The target is calmodulin-like isoform X1 from Mytilus.

Target sequence: MTSADNLPLQYVTDPKEQLNLEFKEAFLMVDKTDTGIIPKTELGKCVRALGLNPPEIEISAIQATVDPEGNETIDYETFLSYVETKSKEVHPDDELREALRVFDRDDNGYISAEELKRMMLTSGESLTEEEADEMMKLADKEGNGRVNYDDFVNMMLSV

Starting binder sequence: SRPLTREEAVDIFKRFLEELLKELHKIEASGELEKMSEEERRDVADLKFFAKAGMRFLYKILN

The predicted pose of the binder on its target:
């Protein structure tokens, strides 16, 4: 147990910090008393809580690699190294597309531009109406008041 | 005014997600979830899933 584990509730504004918080939360789901270790058989549960779905043979191979002495446990540092690597292999653009489907009530590939704009303007005060309008103009390529969320994701990707 | 650049659109999306996560953390910390209907709680969970997915996406494209 470390004294830093009692961090207060924080506004996590940096994407890397948010991801690190999620990794810790997933580990603590199993390590409820914050001992810093988990049974190695629970690795898969923690990994799947993060939205990762590696095959069981891969999980077994990692367990053998990180516990060569047969202690049957995995510490947080080892877990963190694995999930950081796996998170870079996931296609976050596909994950974002899946998450955007939450707003696509008709499951037609589109989100209401008006609804998305309203949500952007009511989630705090960081965005101006002008910024939201310009974002919707860029996202609504067809000019019909609907946002194709594949196009929304793709406009932010760089190749 | 000119069309947004990609960098400007990414910045706007990042700031949107930052504000959204701040509001969701306030809701969770305040105990308001216990006062909400099941539909409202599901909406909050959906927004949290979206905000986290968006942040992982931004982490990838910014690093």
């Amino acid at each position: 147990m470390t004294s830093a584990d009692n961090l207060p509730l924080q506004y996590v504004t940096d994407p890397k910090e948010q991801l690190n918080l999620e990794f810790k939360e997933a580990f603590l789901m199993v390590d409820k008393t914050d001992t810093g270790i988990i049974p190695k058989t629970e690795l898969g549960k923690c990994v799947r809580a993060l939205g990762l779905n590696p095959p069981e043979i891969e999980i077994s191979a990692i367990q053998a690699t990180v516990d060569p002495e047969g202690n049957e446990t995995i510490d947080y540092e080892t877990f963190l190294s694995y999930v950081e690597t796996k998170s870079k292999e996931v296609h976050p653009d596909d994950e974002l597309r899946e998450a955007l489907r939450v707003f696509d009530r008709d499951d037609n590939g589109y989100i209401s531009a008006e609804e998305l704009k309203r949500m952007m303007l009511t989630s705090g005060e960081s965005l101006t109406e002008e910024e939201a309008d310009e974002m919707m103009k860029l996202a609504d390529k067809e000019g019909n008041g609907r946002v194709n969320y594949d196009d929304f994701v793709n406009m932010m990707l760089s190749v | 005014s000119r069309p947004l650049t990609r960098e400007e659109a990414v910045d706007i999306f990042k700031r949107f997600l930052e504000e959204l996560l701040k509001e969701l953390h306030k809701i969770e910390a305040s105990g308001e979830l216990e006062k909400m209907s099941e539909e409202e709680r599901r909406d909050v969970a959906d927004l949290k899933f979206f905000a986290k997915a968006g942040m992982r996406f931004l982490y990838k494209i910014l690093n």

All structures and outcomes here come from a predictive model rather than from measurement, so real binding may differ.

The first variant changes the binder's Ala9 to Phe and Leu21 to Met, both in its first helix, and is a better predicted binder than the start. Ala9 reaches only the target's Met135, whereas the phenyl ring also meets Leu138, Phe152, Met155 and Met156. Leu21 rests against target Gln18, while Met21 finds no steady partner here. Filling a hydrophobic pocket is the likelier source of the gain, although neither mutation is tested alone. Both are carried into the template, the best design so far, on which each new variant is built and against which it is judged.

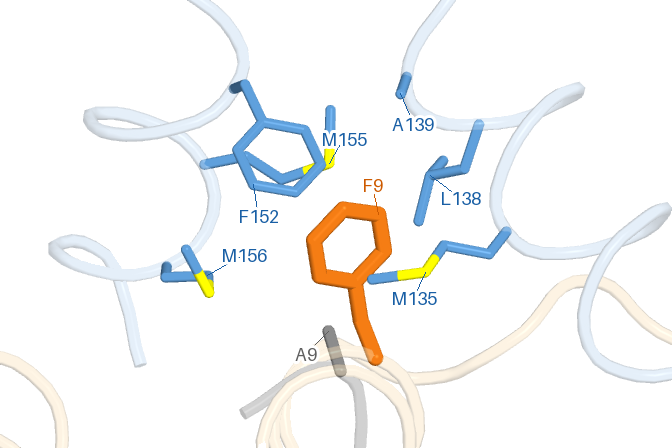
Ala9 to Phe among target Met135, Leu138, Phe152, Met155 and Met156, with the old side chain gray, the new one orange and target residues blue. In every panel, a dashed line is a polar contact in that particular model; the discussion ignores those that don't recur across predictions.

Changing Phe49 to Gln, in the binder's second helix, is predicted to be harmless. The ring lies against target Glu98 and Ala99, and glutamine only grazes Ala99. An aromatic group beside this partly charged surface apparently contributes little. With no gain, the template keeps Phe49.

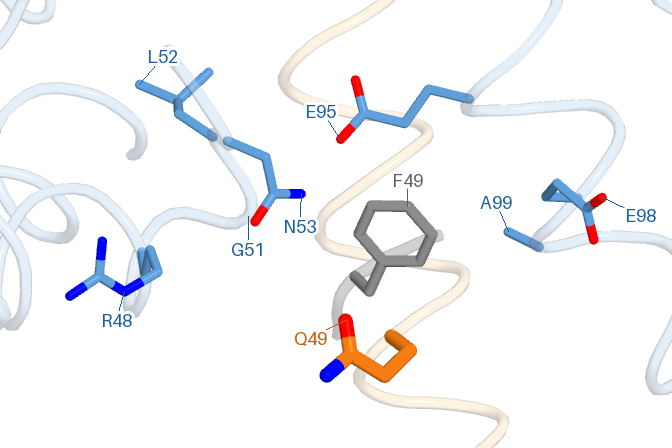
Phe49 to Gln beside target Glu95, Glu98 and Ala99.

Glu19 to Leu together with Tyr59 to Phe makes a far poorer predicted binder. Binder Glu19 lies along a target loop at Ser123, Gly124 and Ser126. Leucine instead meets Glu125, Ser126 and Leu127, and binder Phe16 loses target Ser123. In the second helix, Phe59 gives up the tyrosine's faint contact with target Pro15. A loop of serines and exposed backbone may prefer a polar neighbor, but the loss cannot be assigned to either mutation. Neither is kept.

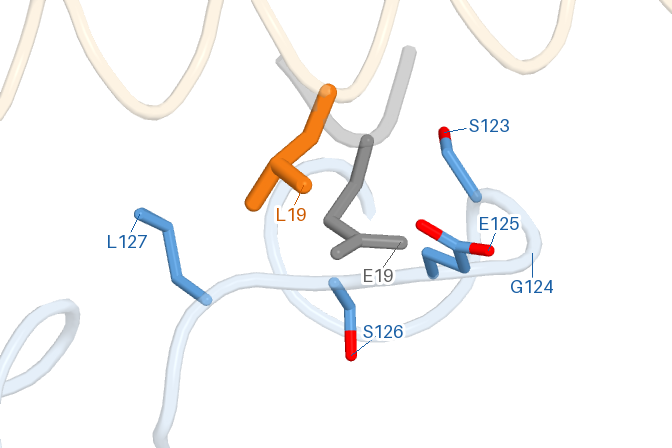
Glu19 to Leu against the target loop from Ser123 to Leu127.

With Arg42 to Tyr, in the second helix, predicted binding is about the same. Neither side chain makes lasting contact with the target, which probably explains why exchanging a charge for a ring matters so little. Binder Lys52 loses touch with target Glu22 at no evident cost. The template is unchanged.

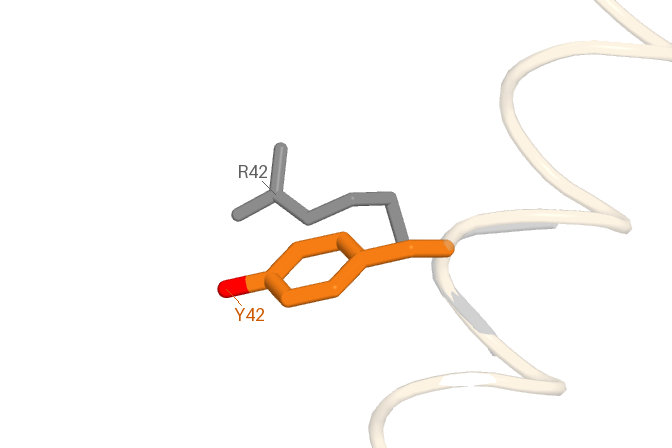
Arg42 to Tyr, with the old binder laid onto the new pose and no target residue near enough to draw.

A variant carrying Leu20 to His and Arg56 to Phe is predicted to bind more weakly. In the first helix, histidine turns a glancing contact with target Ser123 into a hydrogen bond, though binder Glu19 loses target Gly124. In the second, Arg56 forms salt bridges with target Glu22 and Glu95 and a hydrogen bond to the backbone of target Leu50. Phenylalanine can do neither, and leans on target Leu19 and Ser87. Losing the charge pairing plausibly outweighs the new hydrogen bond, though histidine may share the blame. Both mutations are dropped.

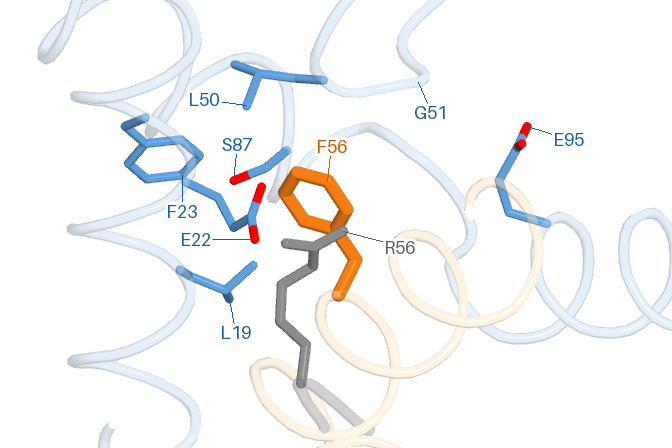
Arg56 to Phe among target Leu19, Glu22, Leu50, Ser87 and Glu95.

Glu18 to Gln and Glu19 to Asp, neighbors in the first helix, are together predicted to be helpful. Binder Glu18 has no stable contact, but glutamine settles against target Thr13 and hydrogen bonds to the backbone of Val12 and Thr13. Its amide can donate hydrogen bonds, which a carboxylate cannot. Asp19 keeps the glutamate's loop contacts and adds hydrogen bonds to the side chain and backbone of target Ser126, suggesting that the shorter acid fits well. Either change could account for the gain, and both enter the template.

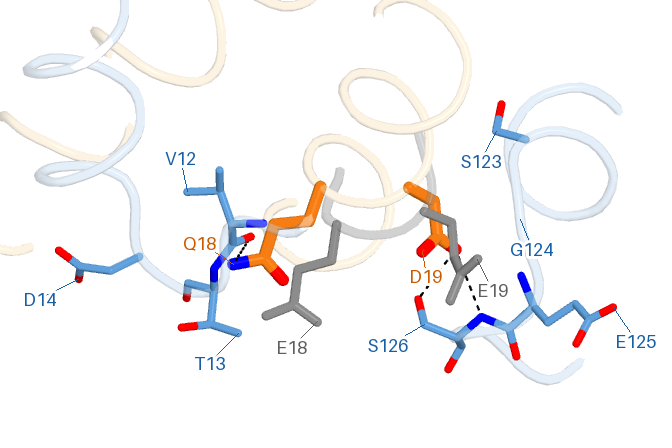
Glu19 to Asp and Glu18 to Gln, with target Val12, Thr13 and the loop from Ser123 to Ser126.

The pairing of Phe13 to Tyr with Ile61 to Met is predicted to be harmful. Binder Phe13 sits among target Leu96, Phe152 and Met156, and tyrosine keeps these neighbors while adding Met135. Near the end of the second helix, Met61 rests on target Met156, which isoleucine only brushes. Contacts shift elsewhere too: binder Phe50 loses target Leu96, for example, while binder Lys60 gains a hydrogen bond to the backbone of target Ser87. Burying a hydroxyl among nonpolar groups may be the cost, although the pair leaves this unproven. The template retains Phe13 and Ile61.

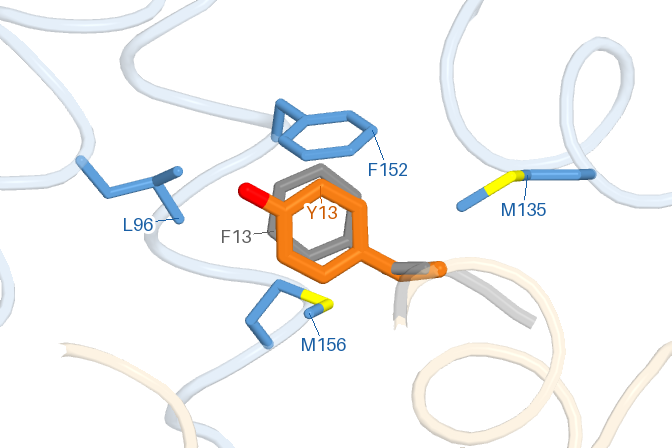
Phe13 to Tyr among target Leu96, Met135, Phe152 and Met156.

Met21 to Tyr with Leu58 to Val gives neither a better nor a poorer predicted binder. Met21, which in the current template touches target Gln18, gives way to a ring against target Tyr11. In the second helix, the shorter valine loses leucine's contact with target Pro15. The binder's Lys14 and Gln18 also let go of target Pro15 and Thr13, respectively. This part of the interface seems tolerant of rearrangement, and the template stays as it is.

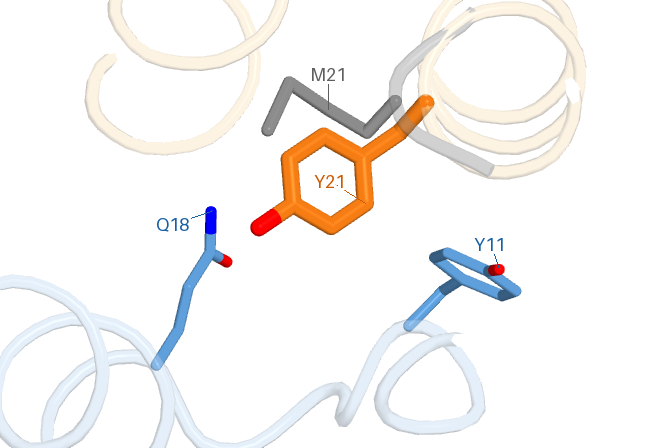
Mutation of Met21 to Tyr near target Tyr11 and Gln18.

His25 to Gln plus Lys52 to Arg is predicted to be neutral. In the first helix, His25 hydrogen bonds to target Gln10, while glutamine stays beside Gln10 and bonds to the backbone of Tyr11 instead. At binder position 52, lysine and arginine both lie against target Glu22. These look like even trades of similar chemistry, and neither is adopted.

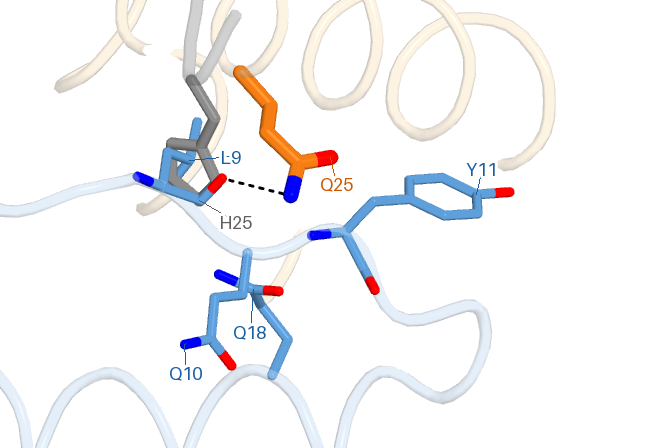
His25 to Gln beside target Gln10 and Tyr11.

Phe16 to Val, in the middle of the first helix, yields a poorer predicted binder. The ring touches target Met119 and Met120, whereas valine reaches only Met120. Binder Phe50 picks up Met119, but binder Phe9 and Arg15 lose target Ala139 and Leu127, respectively. Reduced hydrophobic contact may contribute, as may valine's branching next to the backbone, which suits a helix poorly. The mutation is not kept.

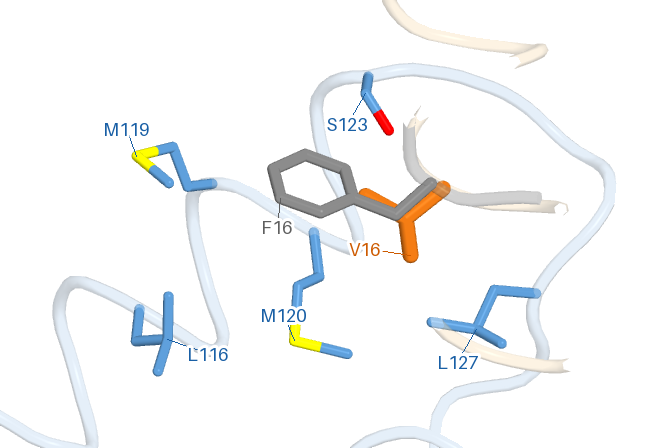
Phe16 to Val near target Met119, Met120 and Leu127.

With Phe16 to Gly, the variant is predicted to bind more tightly. Glycine has no side chain and only skims target Met120 and Leu127, so its own contacts do not explain the result. Around it, binder Phe13 gains target Met120, Arg15 gains target Ser126, and the Asp19 backbone hydrogen bonds to target Thr122, while some other contacts lapse. Removing the side chain altogether may let the helix and the target loop settle together in a way that valine obstructs. Lost bulk alone is therefore unlikely to explain the valine result. Gly16 joins the template.

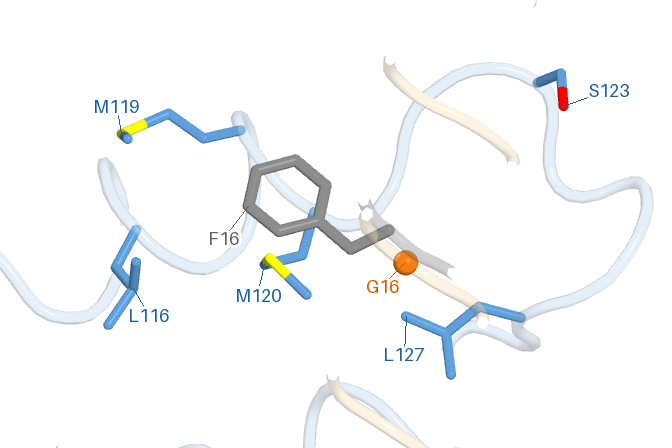
Phe16 to Gly near target Met119, Met120 and Leu127.

Mutating Glu23 to Gln makes little difference to predicted binding. Both versions of this first-helix residue only brush target Thr122, so the charge appears unimportant. Binder Phe49 gains contact with target Val102 without evident benefit, and the template keeps Glu23.

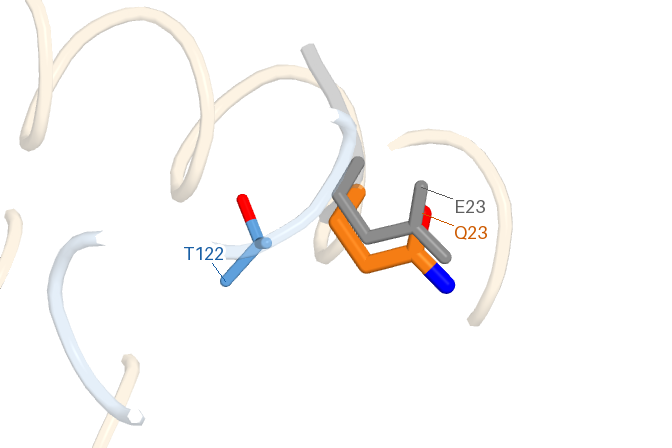
Glu23 to Gln beside target Thr122.

Phe57 to Leu and Leu58 to Tyr, in the second helix, are jointly predicted to be harmless. Phe57 spans target Pro92, Asp93, Leu96, Val153, Met156 and Leu157, of which leucine retains only Pro92 and Asp93. Tyr58 loses target Pro15. Other binder residues may compensate, as Ile61 reaches target Pro92 and Leu62 reaches target Met156. A residue with many neighbors is thus not necessarily irreplaceable. The template does not change.

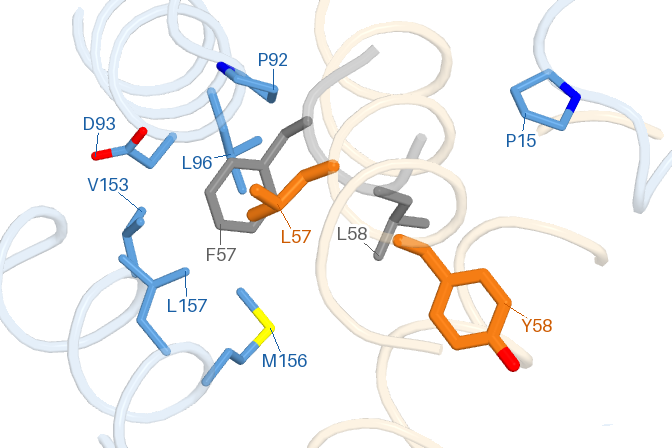
Phe57 to Leu and Leu58 to Tyr, with target Pro15, Pro92, Asp93, Leu96 and Met156.

Combining Val10 to Tyr with Gly54 to Val is predicted to be very harmful. In the first helix, Val10 makes nonpolar contact with target Met156, and tyrosine instead hydrogen bonds to that residue's backbone. In the second, valine presses on target Leu96, which glycine scarcely reaches. Binder Arg6 moves from target Met156 and Ser158 to Val159, and binder Asp19 ends up near the like charge of target Glu125. Added bulk at either site may push the binder out of its fit, and both mutations are discarded.

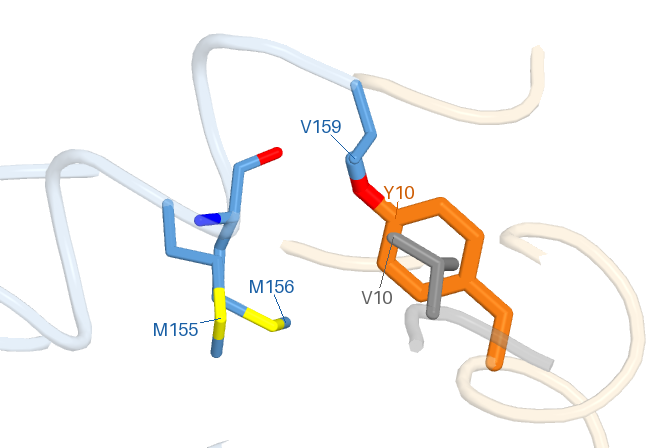
Val10 to Tyr beside target Met155, Met156 and Val159.

Phe50 to Leu is predicted to bind about as tightly as the template. From the second helix, the ring contacts target Leu96, Leu100, Met119 and Met120, while leucine contacts Ala99, Leu100 and Phe103. This broad hydrophobic surface seems able to accommodate either nonpolar shape. Phe50 stays.

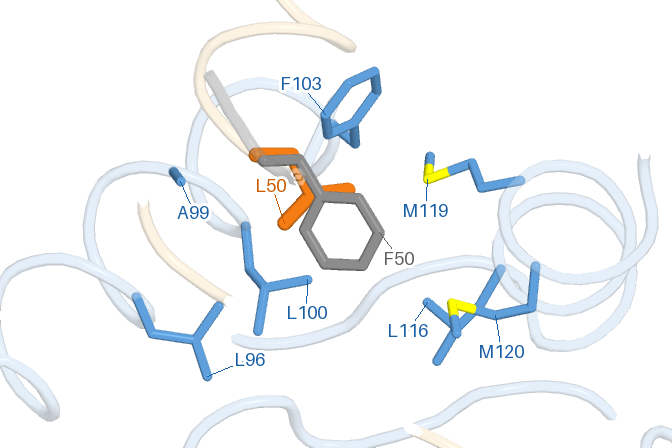
Phe50 to Leu among target Leu96, Ala99, Leu100, Phe103, Met119 and Met120.

A variant with Gly16 to Pro and Lys52 to Arg is predicted to bind far more weakly. The local contacts do not explain this: proline meets target Met120 and Leu127 and makes a backbone hydrogen bond to Ser123, while arginine forms a salt bridge with target Glu22 and bonds to the backbone of Ala49. Farther away, binder Arg6 loses its hold on target Met156 and Ser158. Proline lacks the backbone hydrogen that a helix needs and may distort the first helix. It is the likelier cause, since Arg52 is tolerated in an earlier pair, but neither mutation is isolated. Neither is kept.

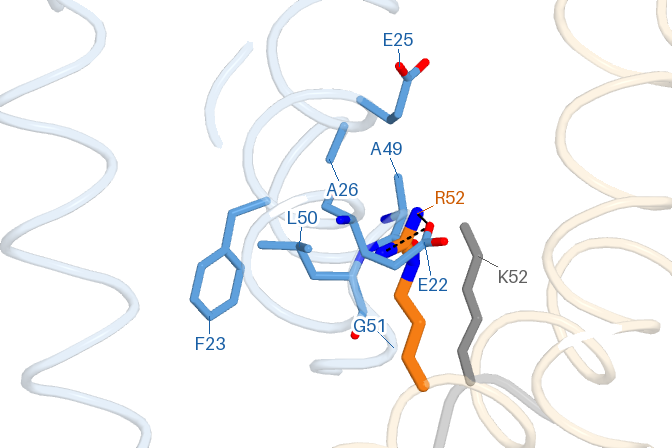
Lys52 to Arg near target Glu22, Glu25, Ala49 and Leu50.

The best design overall carries Ala9 to Phe, Phe16 to Gly, Glu18 to Gln, Glu19 to Asp and Leu21 to Met. It is a far better predicted binder than the start, and its interface is modelled with confidence.

Final binder sequence: SRPLTREEFVDIFKRGLQDLMKELHKIEASGELEKMSEEERRDVADLKFFAKAGMRFLYKILN

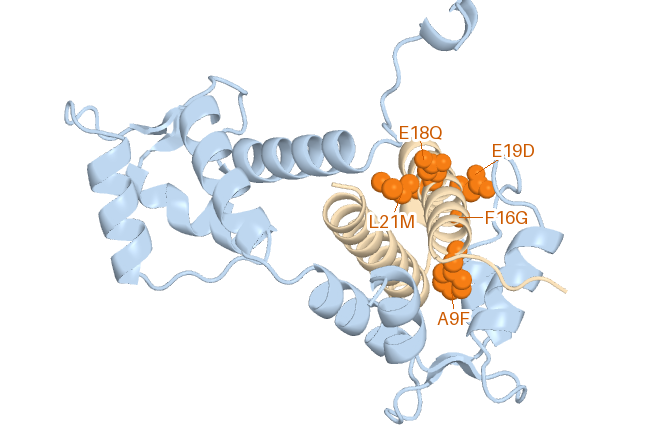
The final complex, with the target pale blue, the binder pale orange and side chains that differ from the start as orange spheres.

For this target, the predictions favor a hydrophobic center bordered by well-placed polar groups. At the center, they favor nonpolar rings at binder positions 9 and 13, facing target Phe152 and Met156. Hydrophobic residues at 50 and 57 support them, with leucine tolerated at 50 and, alongside Tyr58, at 57. At binder position 16, glycine is preferred to phenylalanine or valine. Around the border, paired mutations suggest an amide at 18 for the target backbone near Thr13, a short acid at 19 for the target's Ser126 loop, and arginine at 56 for target Glu22 and Glu95. Binder positions 23, 42 and 49 tolerate the substitutions tried. The predictions disfavor valine at 16 and, with the caution that these changes come in pairs, proline at 16, a hydroxyl at 13, nonpolar residues at 19 or 56, and added bulk at 10 and 54.